# Minibinder substitutions against an acyl carrier protein

The target is an acyl carrier protein from Flavobacteriaceae.

Target sequence: MISENNISPEKTLTISNAATVAEIQNWLISKISSQLNLSPSDIDITTELATYGLDSMDAVMISGELEDALEIELASTVLWDYPTIESLSAFLYNTINSNE

Starting binder sequence: SPFSPEEQAEIRRELYEAYFDYLLLLREKRKFRRELRELRRILREEPLSEEDREEIEEIIEELKEEIESIREEMEEVKEIIKSLKDIIEQFQ

Here is the predicted structure of the unmutated complex.
Amino acid sequence: MISENNISPEKTLTISNAATVAEIQNWLISKISSQLNLSPSDIDITTELATYGLDSMDAVMISGELEDALEIELASTVLWDYPTIESLSAFLYNTINSNE
Amino acid sequence: SPFSPEEQAEIRRELYEAYFDYLLLLREKRKFRRELRELRRILREEPLSEEDREEIEEIIEELKEEIESIREEMEEVKEIIKSLKDIIEQFQ
């Protein structure tokens, strides 16, 4: 297979270079609600994620999945540094688009 | 609680061991992903003989297989973590 990964080697763009803030937020809502057994409608993007019972290992696991989904490298502390979906999605969007 | 204090302590220890396993796998995957990214940069940016290009492409395929194998292990460990956390919720 020519590879889903061929785009990554020439990136200054990621596979997610078309991803909008809203698309990143929707991915985060879906992933976090699934991980915590919540309805997506229960999640407010301005609420700190620890409020929903997300513990430190949940945060580490989600950061690793973000790296897979966006094909970027993230600090393991990313969900502590950006503890709401609003702040995290803004950071991720800027990270994806900062090395055009 | 259907679990003695000794059983509760053992289940918590198993959870911490699973967390530790997950962290080691994540670190290893990140290391291989960095190597993969560097090799892809070399293929893209550096003048290479045909022989060197072929050798690097083989290493890239091996790294991709390692990364996928680690991903599969991490999913298994994640399921173990989830199961142990569900049990811990039942402690009294």
């Amino acid at each position: 297979m020519i590879s889903e990964n061929n785009i990554s080697p020439e990136k200054t763009l990621t596979i997610s270079n078309a991803a909008t803030v809203a698309e990143i937020q929707n991915w985060l809502i879906s992933k976090i609600s699934s991980q915590l057994n919540l309805s997506p409608s229960d999640i407010d993007i301005t609420t700190e994620l620890a409020t929903y019972g997300l513990d430190s290992m949940d945060a580490v696991m989600i950061s690793g999945e973000l790296e897979d989904a966006l094909e970027i490298e993230l600090a393991s502390t990313v969900l502590w540094d950006y503890p709401t979906i609003e702040s995290l999605s803004a950071f991720l969007y800027n990270t994806i688009n900062s090395n055009e | 609680s259907p679990f003695s204090p000794e059983e509760q302590a053992e289940i918590r220890r198993e959870l911490y061991e699973a967390y530790f396993d997950y962290l080691l796998l994540l670190r290893e995957k990140r290391k291989f992903r960095r190597e993969l990214r560097e090799l892809r940069r070399i293929l893209r940016e550096e003048p290479l003989s045909e022989e060197d290009r072929e050798e690097i492409e083989e290493i890239i395929e091996e790294l991709k297989e390692e990364i996928e194998s680690i991903r599969e292990e991490m999913e298994e460990v994640k399921e173990i973590i989830k199961s142990l956390k569900d049990i811990i919720e039942q402690f009294q």

All structures and outcomes here are computed rather than measured, with each substitution judged by how a model scores the interface.

## Around target D68 and M61

How does the starting binder respond to R to Q at position 71, in helix 2? The variant underperforms this parent in silico. R71 rests against target D68, and with glutamine the model cannot place the binder reliably. A positive side chain probably suits this acidic spot.

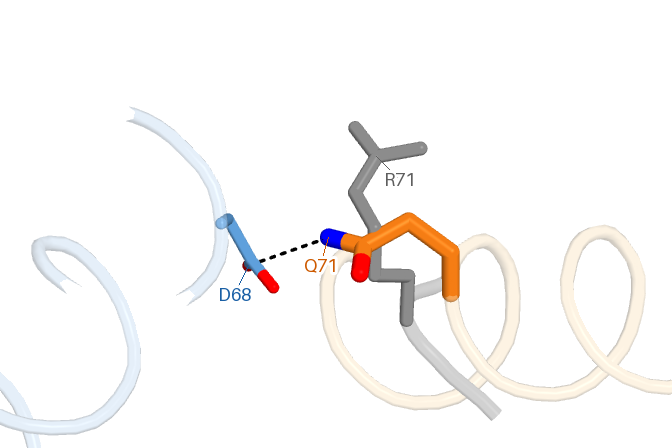
R to Q at position 71 near target D68, with the old side chain gray, the new one orange and target residues blue. Only one of the repeated predictions is pictured each time, with dashes for its possible hydrogen bonds; the text follows the consensus of the predictions, so the two can differ.

What follows from R to L at position 40, in helix 1? The score is essentially level, so the parent stays. Neither side chain keeps a steady hold on the target here.

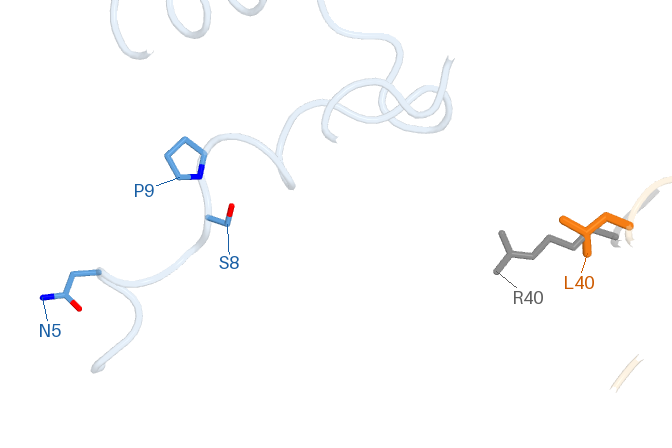
R to L at position 40, with target N5, S8 and P9.

What about combining Y to F at position 22, R to V at 71 and I to A at 81? This variant is far inferior by the score, and its placement is uncertain. In the parent, Y22 lies against target M61, I81 grazes it, and R71 meets target D68. Trimming all three may weaken both sites, but their shares cannot be separated.

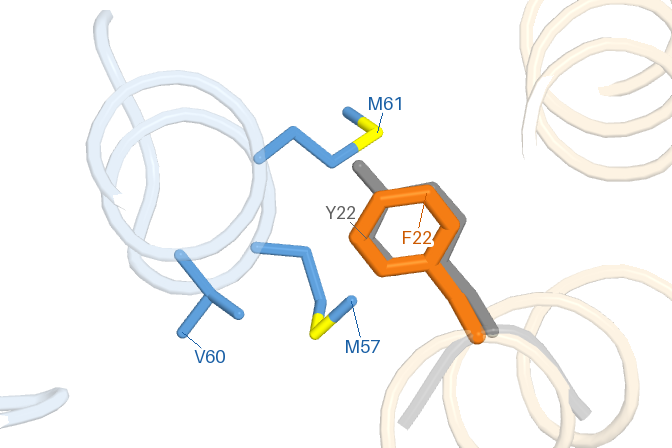
Y to F at position 22, laid onto the parent's pose, with target M57, V60 and M61.

How do K to I at position 29 and R to K at 40 and 44 fare together in helix 1? They underperform in silico, leaving no dependable pose. Only K29 had a steady contact, a salt bridge to target D68. Losing that charge is a plausible cause, though it is not tested alone.

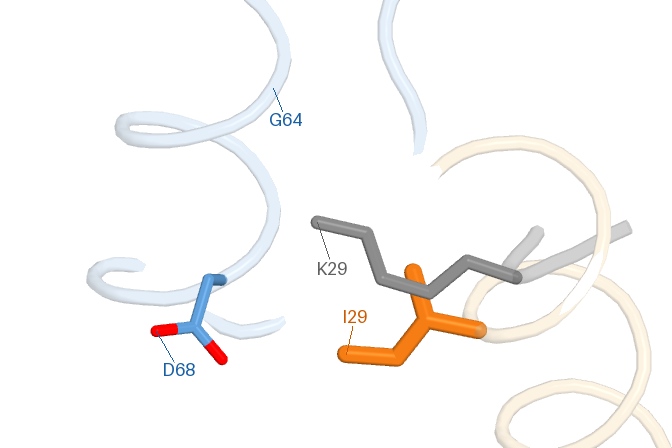
K to I at position 29, with target G64 and D68.

## Along the target's acidic surface

What does K to N at position 85, in helix 2, do? It is far inferior to the parent by the score. K85 forms salt bridges with target D55 and D58, whereas the variant cannot be docked with confidence. Asparagine, shorter and neutral, probably cannot replace that anchor.

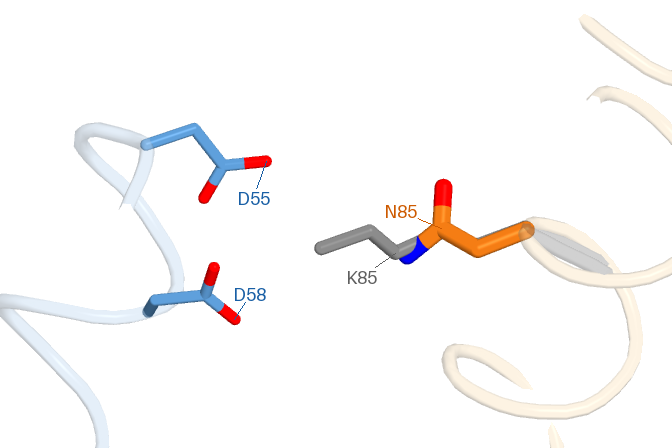
K to N at position 85, laid onto the parent's pose, with target D55 and D58.

How does R to H at position 30, in helix 1, compare? The variant underperforms in silico. R30 pairs with target E67 and hydrogen-bonds to target S76. Histidine gives no settled pose, perhaps because it is shorter and mostly uncharged.

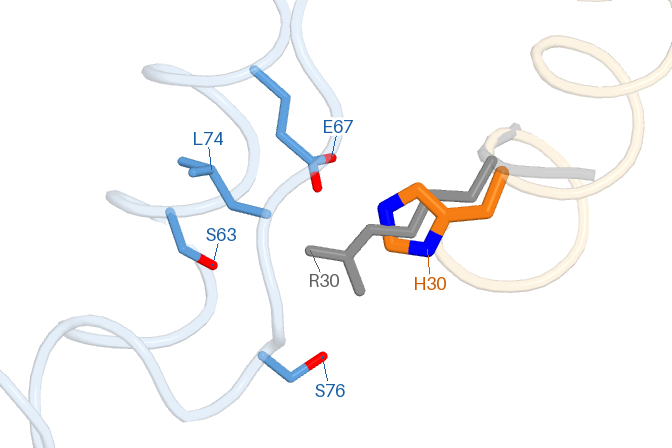
R to H at position 30, laid onto the parent's pose, with target E67, L74 and S76.

And R to E at position 33, a turn further along? By the score it is greatly inferior, and the starting design remains the parent. R33 makes a salt bridge with target D68. Glutamate would set like charges together, which may explain why no reliable pose emerges.

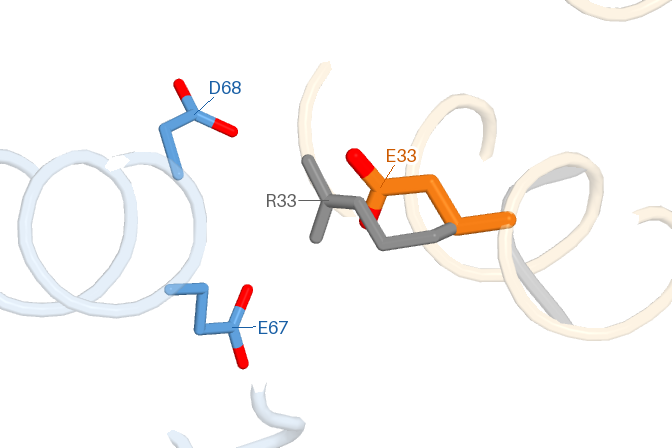
R to E at position 33, laid onto the parent's pose, with target E67 and D68.

## Target M57 and beyond

What happens with L to I at position 23, in helix 1? It underperforms in silico. L23 sits against target M57, while the variant's position is unresolved. Isoleucine branches closer to the backbone and may fit less comfortably.

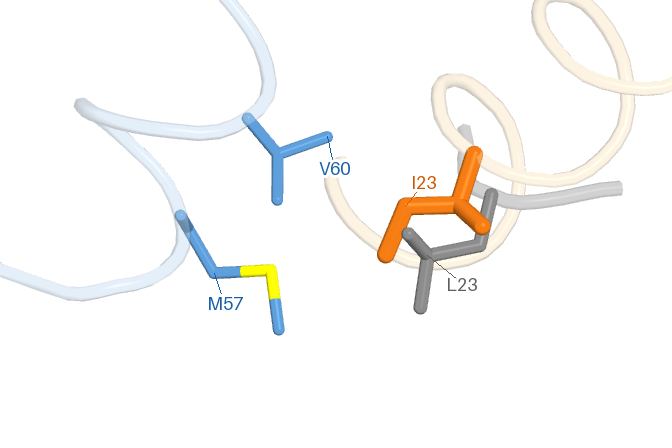
L to I at position 23, with target M57 and V60.

What is the effect of I to V at position 80, in helix 2? The score hardly moves, and the parent is kept. Neither residue consistently touches the target.

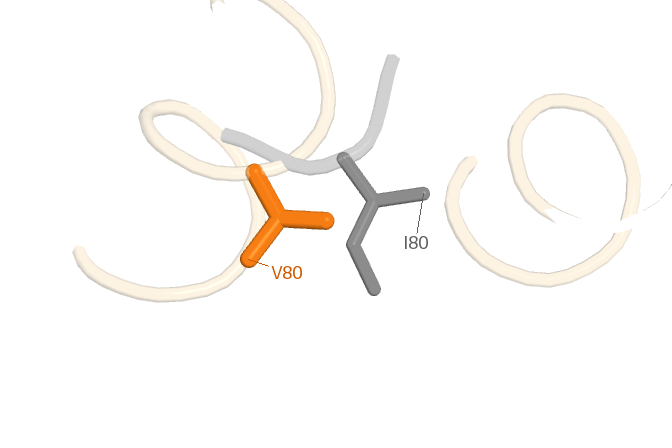
I to V at position 80, with no target residue close enough to draw.

Where does Y to F at position 19, in helix 1, lead? The variant is far superior by the score and becomes the parent. Y19 contacts target M57, while F19 reaches both M57 and V60. The pose shifts, bringing binder L15 and Y16 onto target M57 as binder L23 leaves it. Removing the hydroxyl probably lets the ring settle against this nonpolar patch.

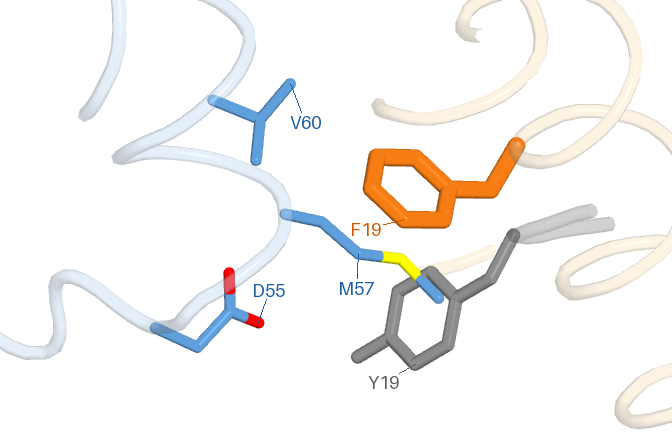
Y to F at position 19, with target D55, M57 and V60.

## The middle of helix 1 and the periphery

What comes of R to K at position 30? It outperforms the parent in silico and is carried forward. In the shifted pose, both residues form a salt bridge with target E67 and a hydrogen bond to the backbone of target L74, so these contacts do not explain the gain. Unlike histidine, lysine preserves a long, positive side chain.

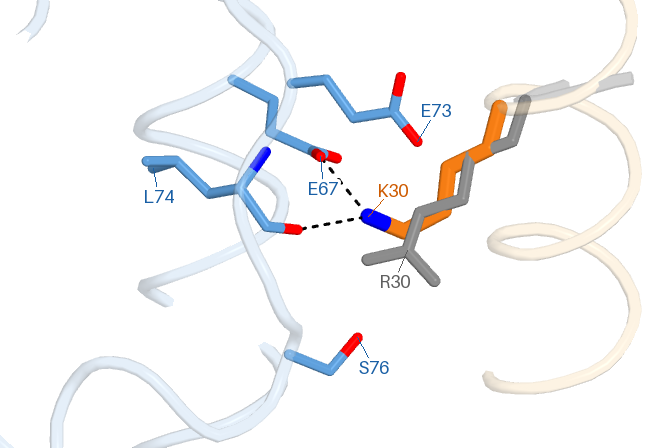
R to K at position 30, with target E67, E73, L74 and S76.

How does K to R at position 64, in helix 2, fare? It ties with the parent, which stays. The charge is unchanged, and neither residue has a lasting target contact.

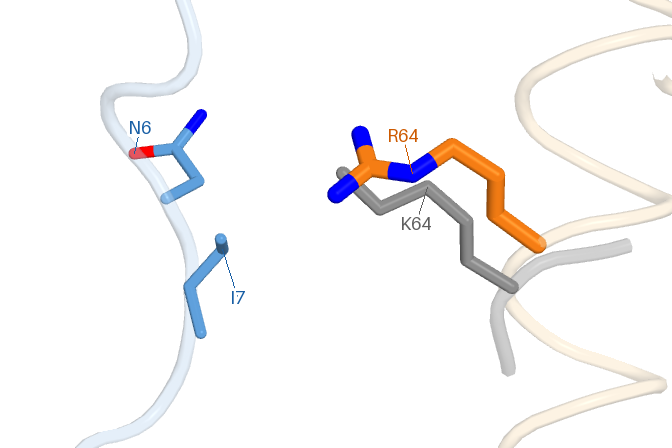
K to R at position 64, with target N6 and I7.

What about F to Y at position 3, in a loop? Again the score is about the same, and the substitution is not kept. Neither ring engages the target steadily.

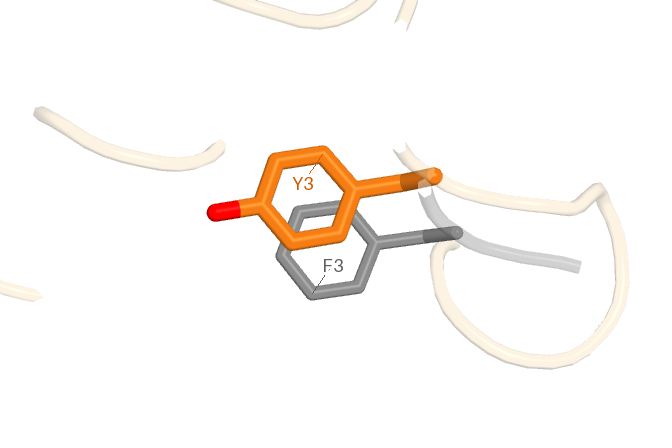
F to Y at position 3, with no target residue near enough to show.

What results from Y to H at position 16, L to F at 26 and E to Q at 75? The combination is inferior by the score and is dropped. H16 only brushes target M57, where Y16 packed. F26 presses on target V60, G64 and E67, which L26 merely skimmed. Q75 removes a like-charge pairing with target E65, and binder K78 now packs against that residue. Weaker M57 packing or crowding by F26 could outweigh the charge relief, but neither is isolated.

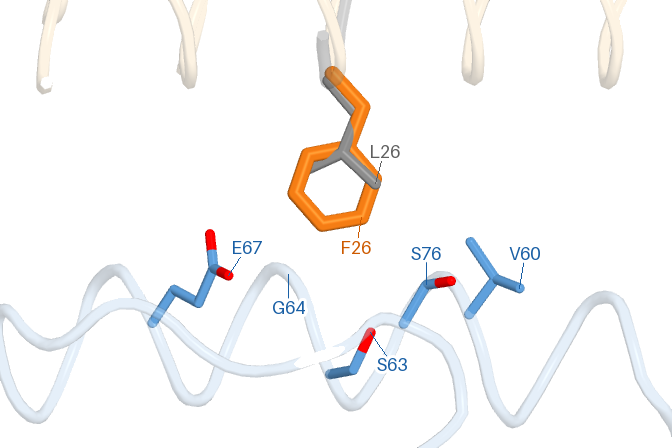
L to F at position 26, with target V60, G64 and E67.

## The rim from target G64 to E73

How do R to Y at position 33, R to F at 37 and K to M at 82 perform together? The variant outperforms in silico, and all three pass into the new parent. Y33 hydrogen-bonds to target D68, replacing arginine's salt bridge there and its bond to the target E67 backbone. F37 trades a salt bridge with target E73 for packing on E71 and I72. M82 settles against target Q35, which K82 scarcely reached.

Binder K29 also gains packing on target D68 and a bond to the target G64 backbone, while binder R40 pairs with target E71. Added packing may drive the gain, but no single substitution can claim it.

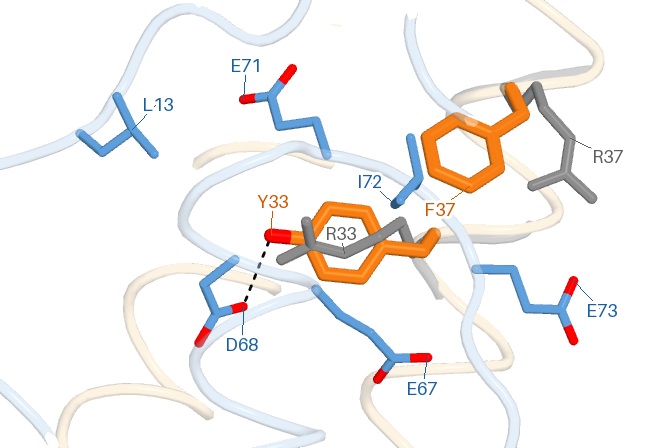
R to Y at position 33 and R to F at 37, with target D68, E71, I72 and E73.

What does R to D at position 71 bring? The variant underperforms heavily in silico. R71 packs and forms a salt bridge with target D68, whereas D71 puts a negative charge beside it. The pose shifts: binder K30 gains a hydrogen bond to target S76, but binder Y22 and K29 lose their bonds to the target backbone, and K29 its packing on D68. Together with the glutamine and valine variants, this suggests a preference for positive charge.

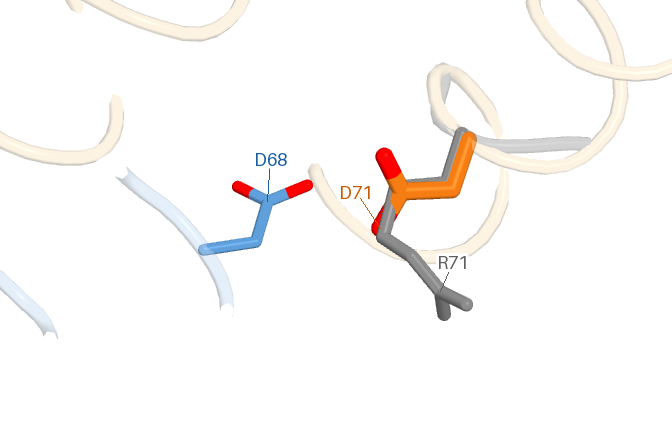
R to D at position 71 near target D68, with the old binder laid onto the new pose.

How about K to N at position 29 with Y to H at 33 and M to H at 82? This set is far inferior by the score. N29 offers target D68 only a hydrogen bond, giving up lysine's salt bridge, packing and bond to target G64. H33 hardly reaches D68, while H82 still lies against target Q35. Binder K85 gains packing on target M57, but binder F37 leaves target E71 and I72, and binder K78 loses its bond to target Q35. Shorter side chains at 29 and 33 may loosen the rim, though individual effects are unknown.

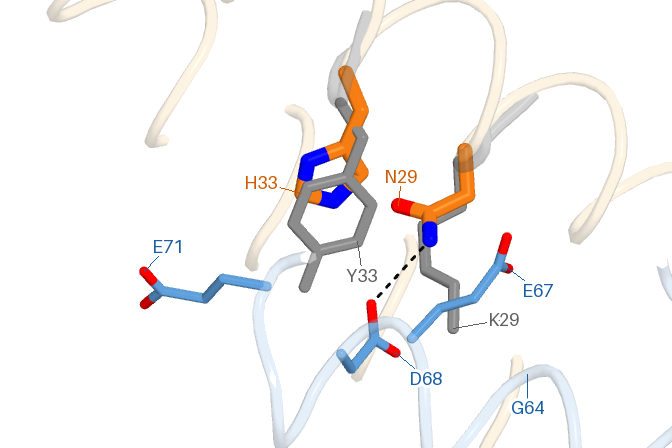
K to N at position 29 and Y to H at 33, with target G64, E67, D68 and E71.

What happens with Y to R at position 33? The two score about evenly, so Y33 stays. Arginine replaces the hydrogen bond to target D68 with salt bridges to E67 and D68, and packs on E67. Meanwhile, binder K29 loses its bond to target G64 and binder R71 its salt bridge, perhaps offsetting this. Tyrosine alone therefore seems not to explain the earlier triple variant's gain.

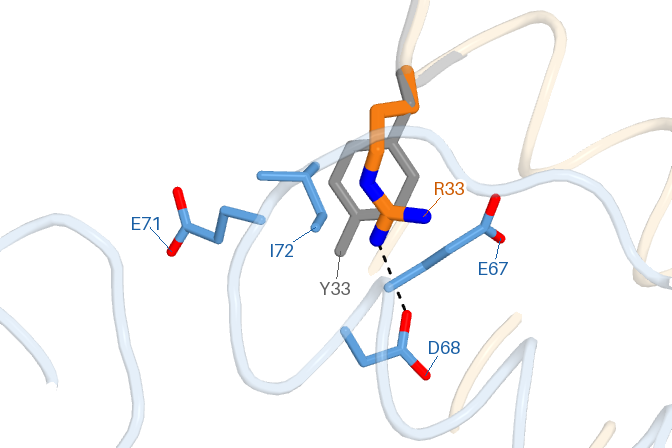
Y to R at position 33, with target E67, D68, E71 and I72.

## The whole interface

The best design carries F19, K30, Y33, F37 and M82. It is far superior to the start by the score, with a confidently predicted interface.

Final binder sequence: SPFSPEEQAEIRRELYEAFFDYLLLLREKKKFYRELFELRRILREEPLSEEDREEIEEIIEELKEEIESIREEMEEVKEIIMSLKDIIEQFQ

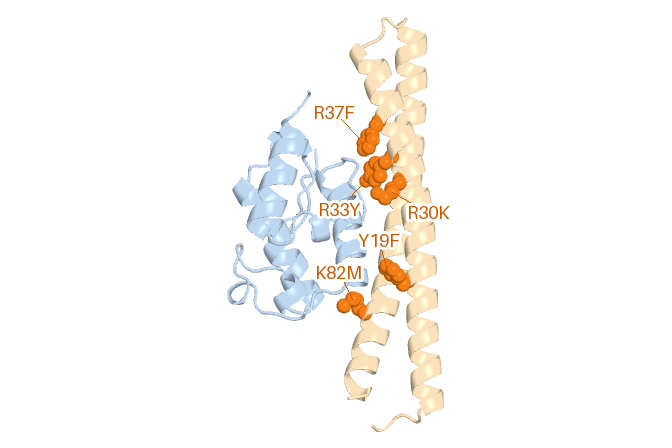
The final complex, with the target pale blue, the binder pale orange and side chains that differ from the start as orange spheres.

The predictions favor nonpolar packing on target M57, V60 and M61, supplied by binder L15, Y16, F19, Y22 and I81. Phenylalanine at 19 has the clearest support.

Around that patch, they favor long, positive binder side chains: K85 for target D55 and D58, K30 for target E67, and R71 and probably K29 for target D68. Binder R34, R40 and K78 add salt bridges to target E73, E71 and E65, respectively. Position 33 accepts tyrosine or arginine. Binder F37 against target E71 and I72, and binder M82 against target Q35, are supported only in combination.

The predictions argue against acidic residues at binder positions 33 and 71, and against shorter, neutral replacements at 30, 71 and 85.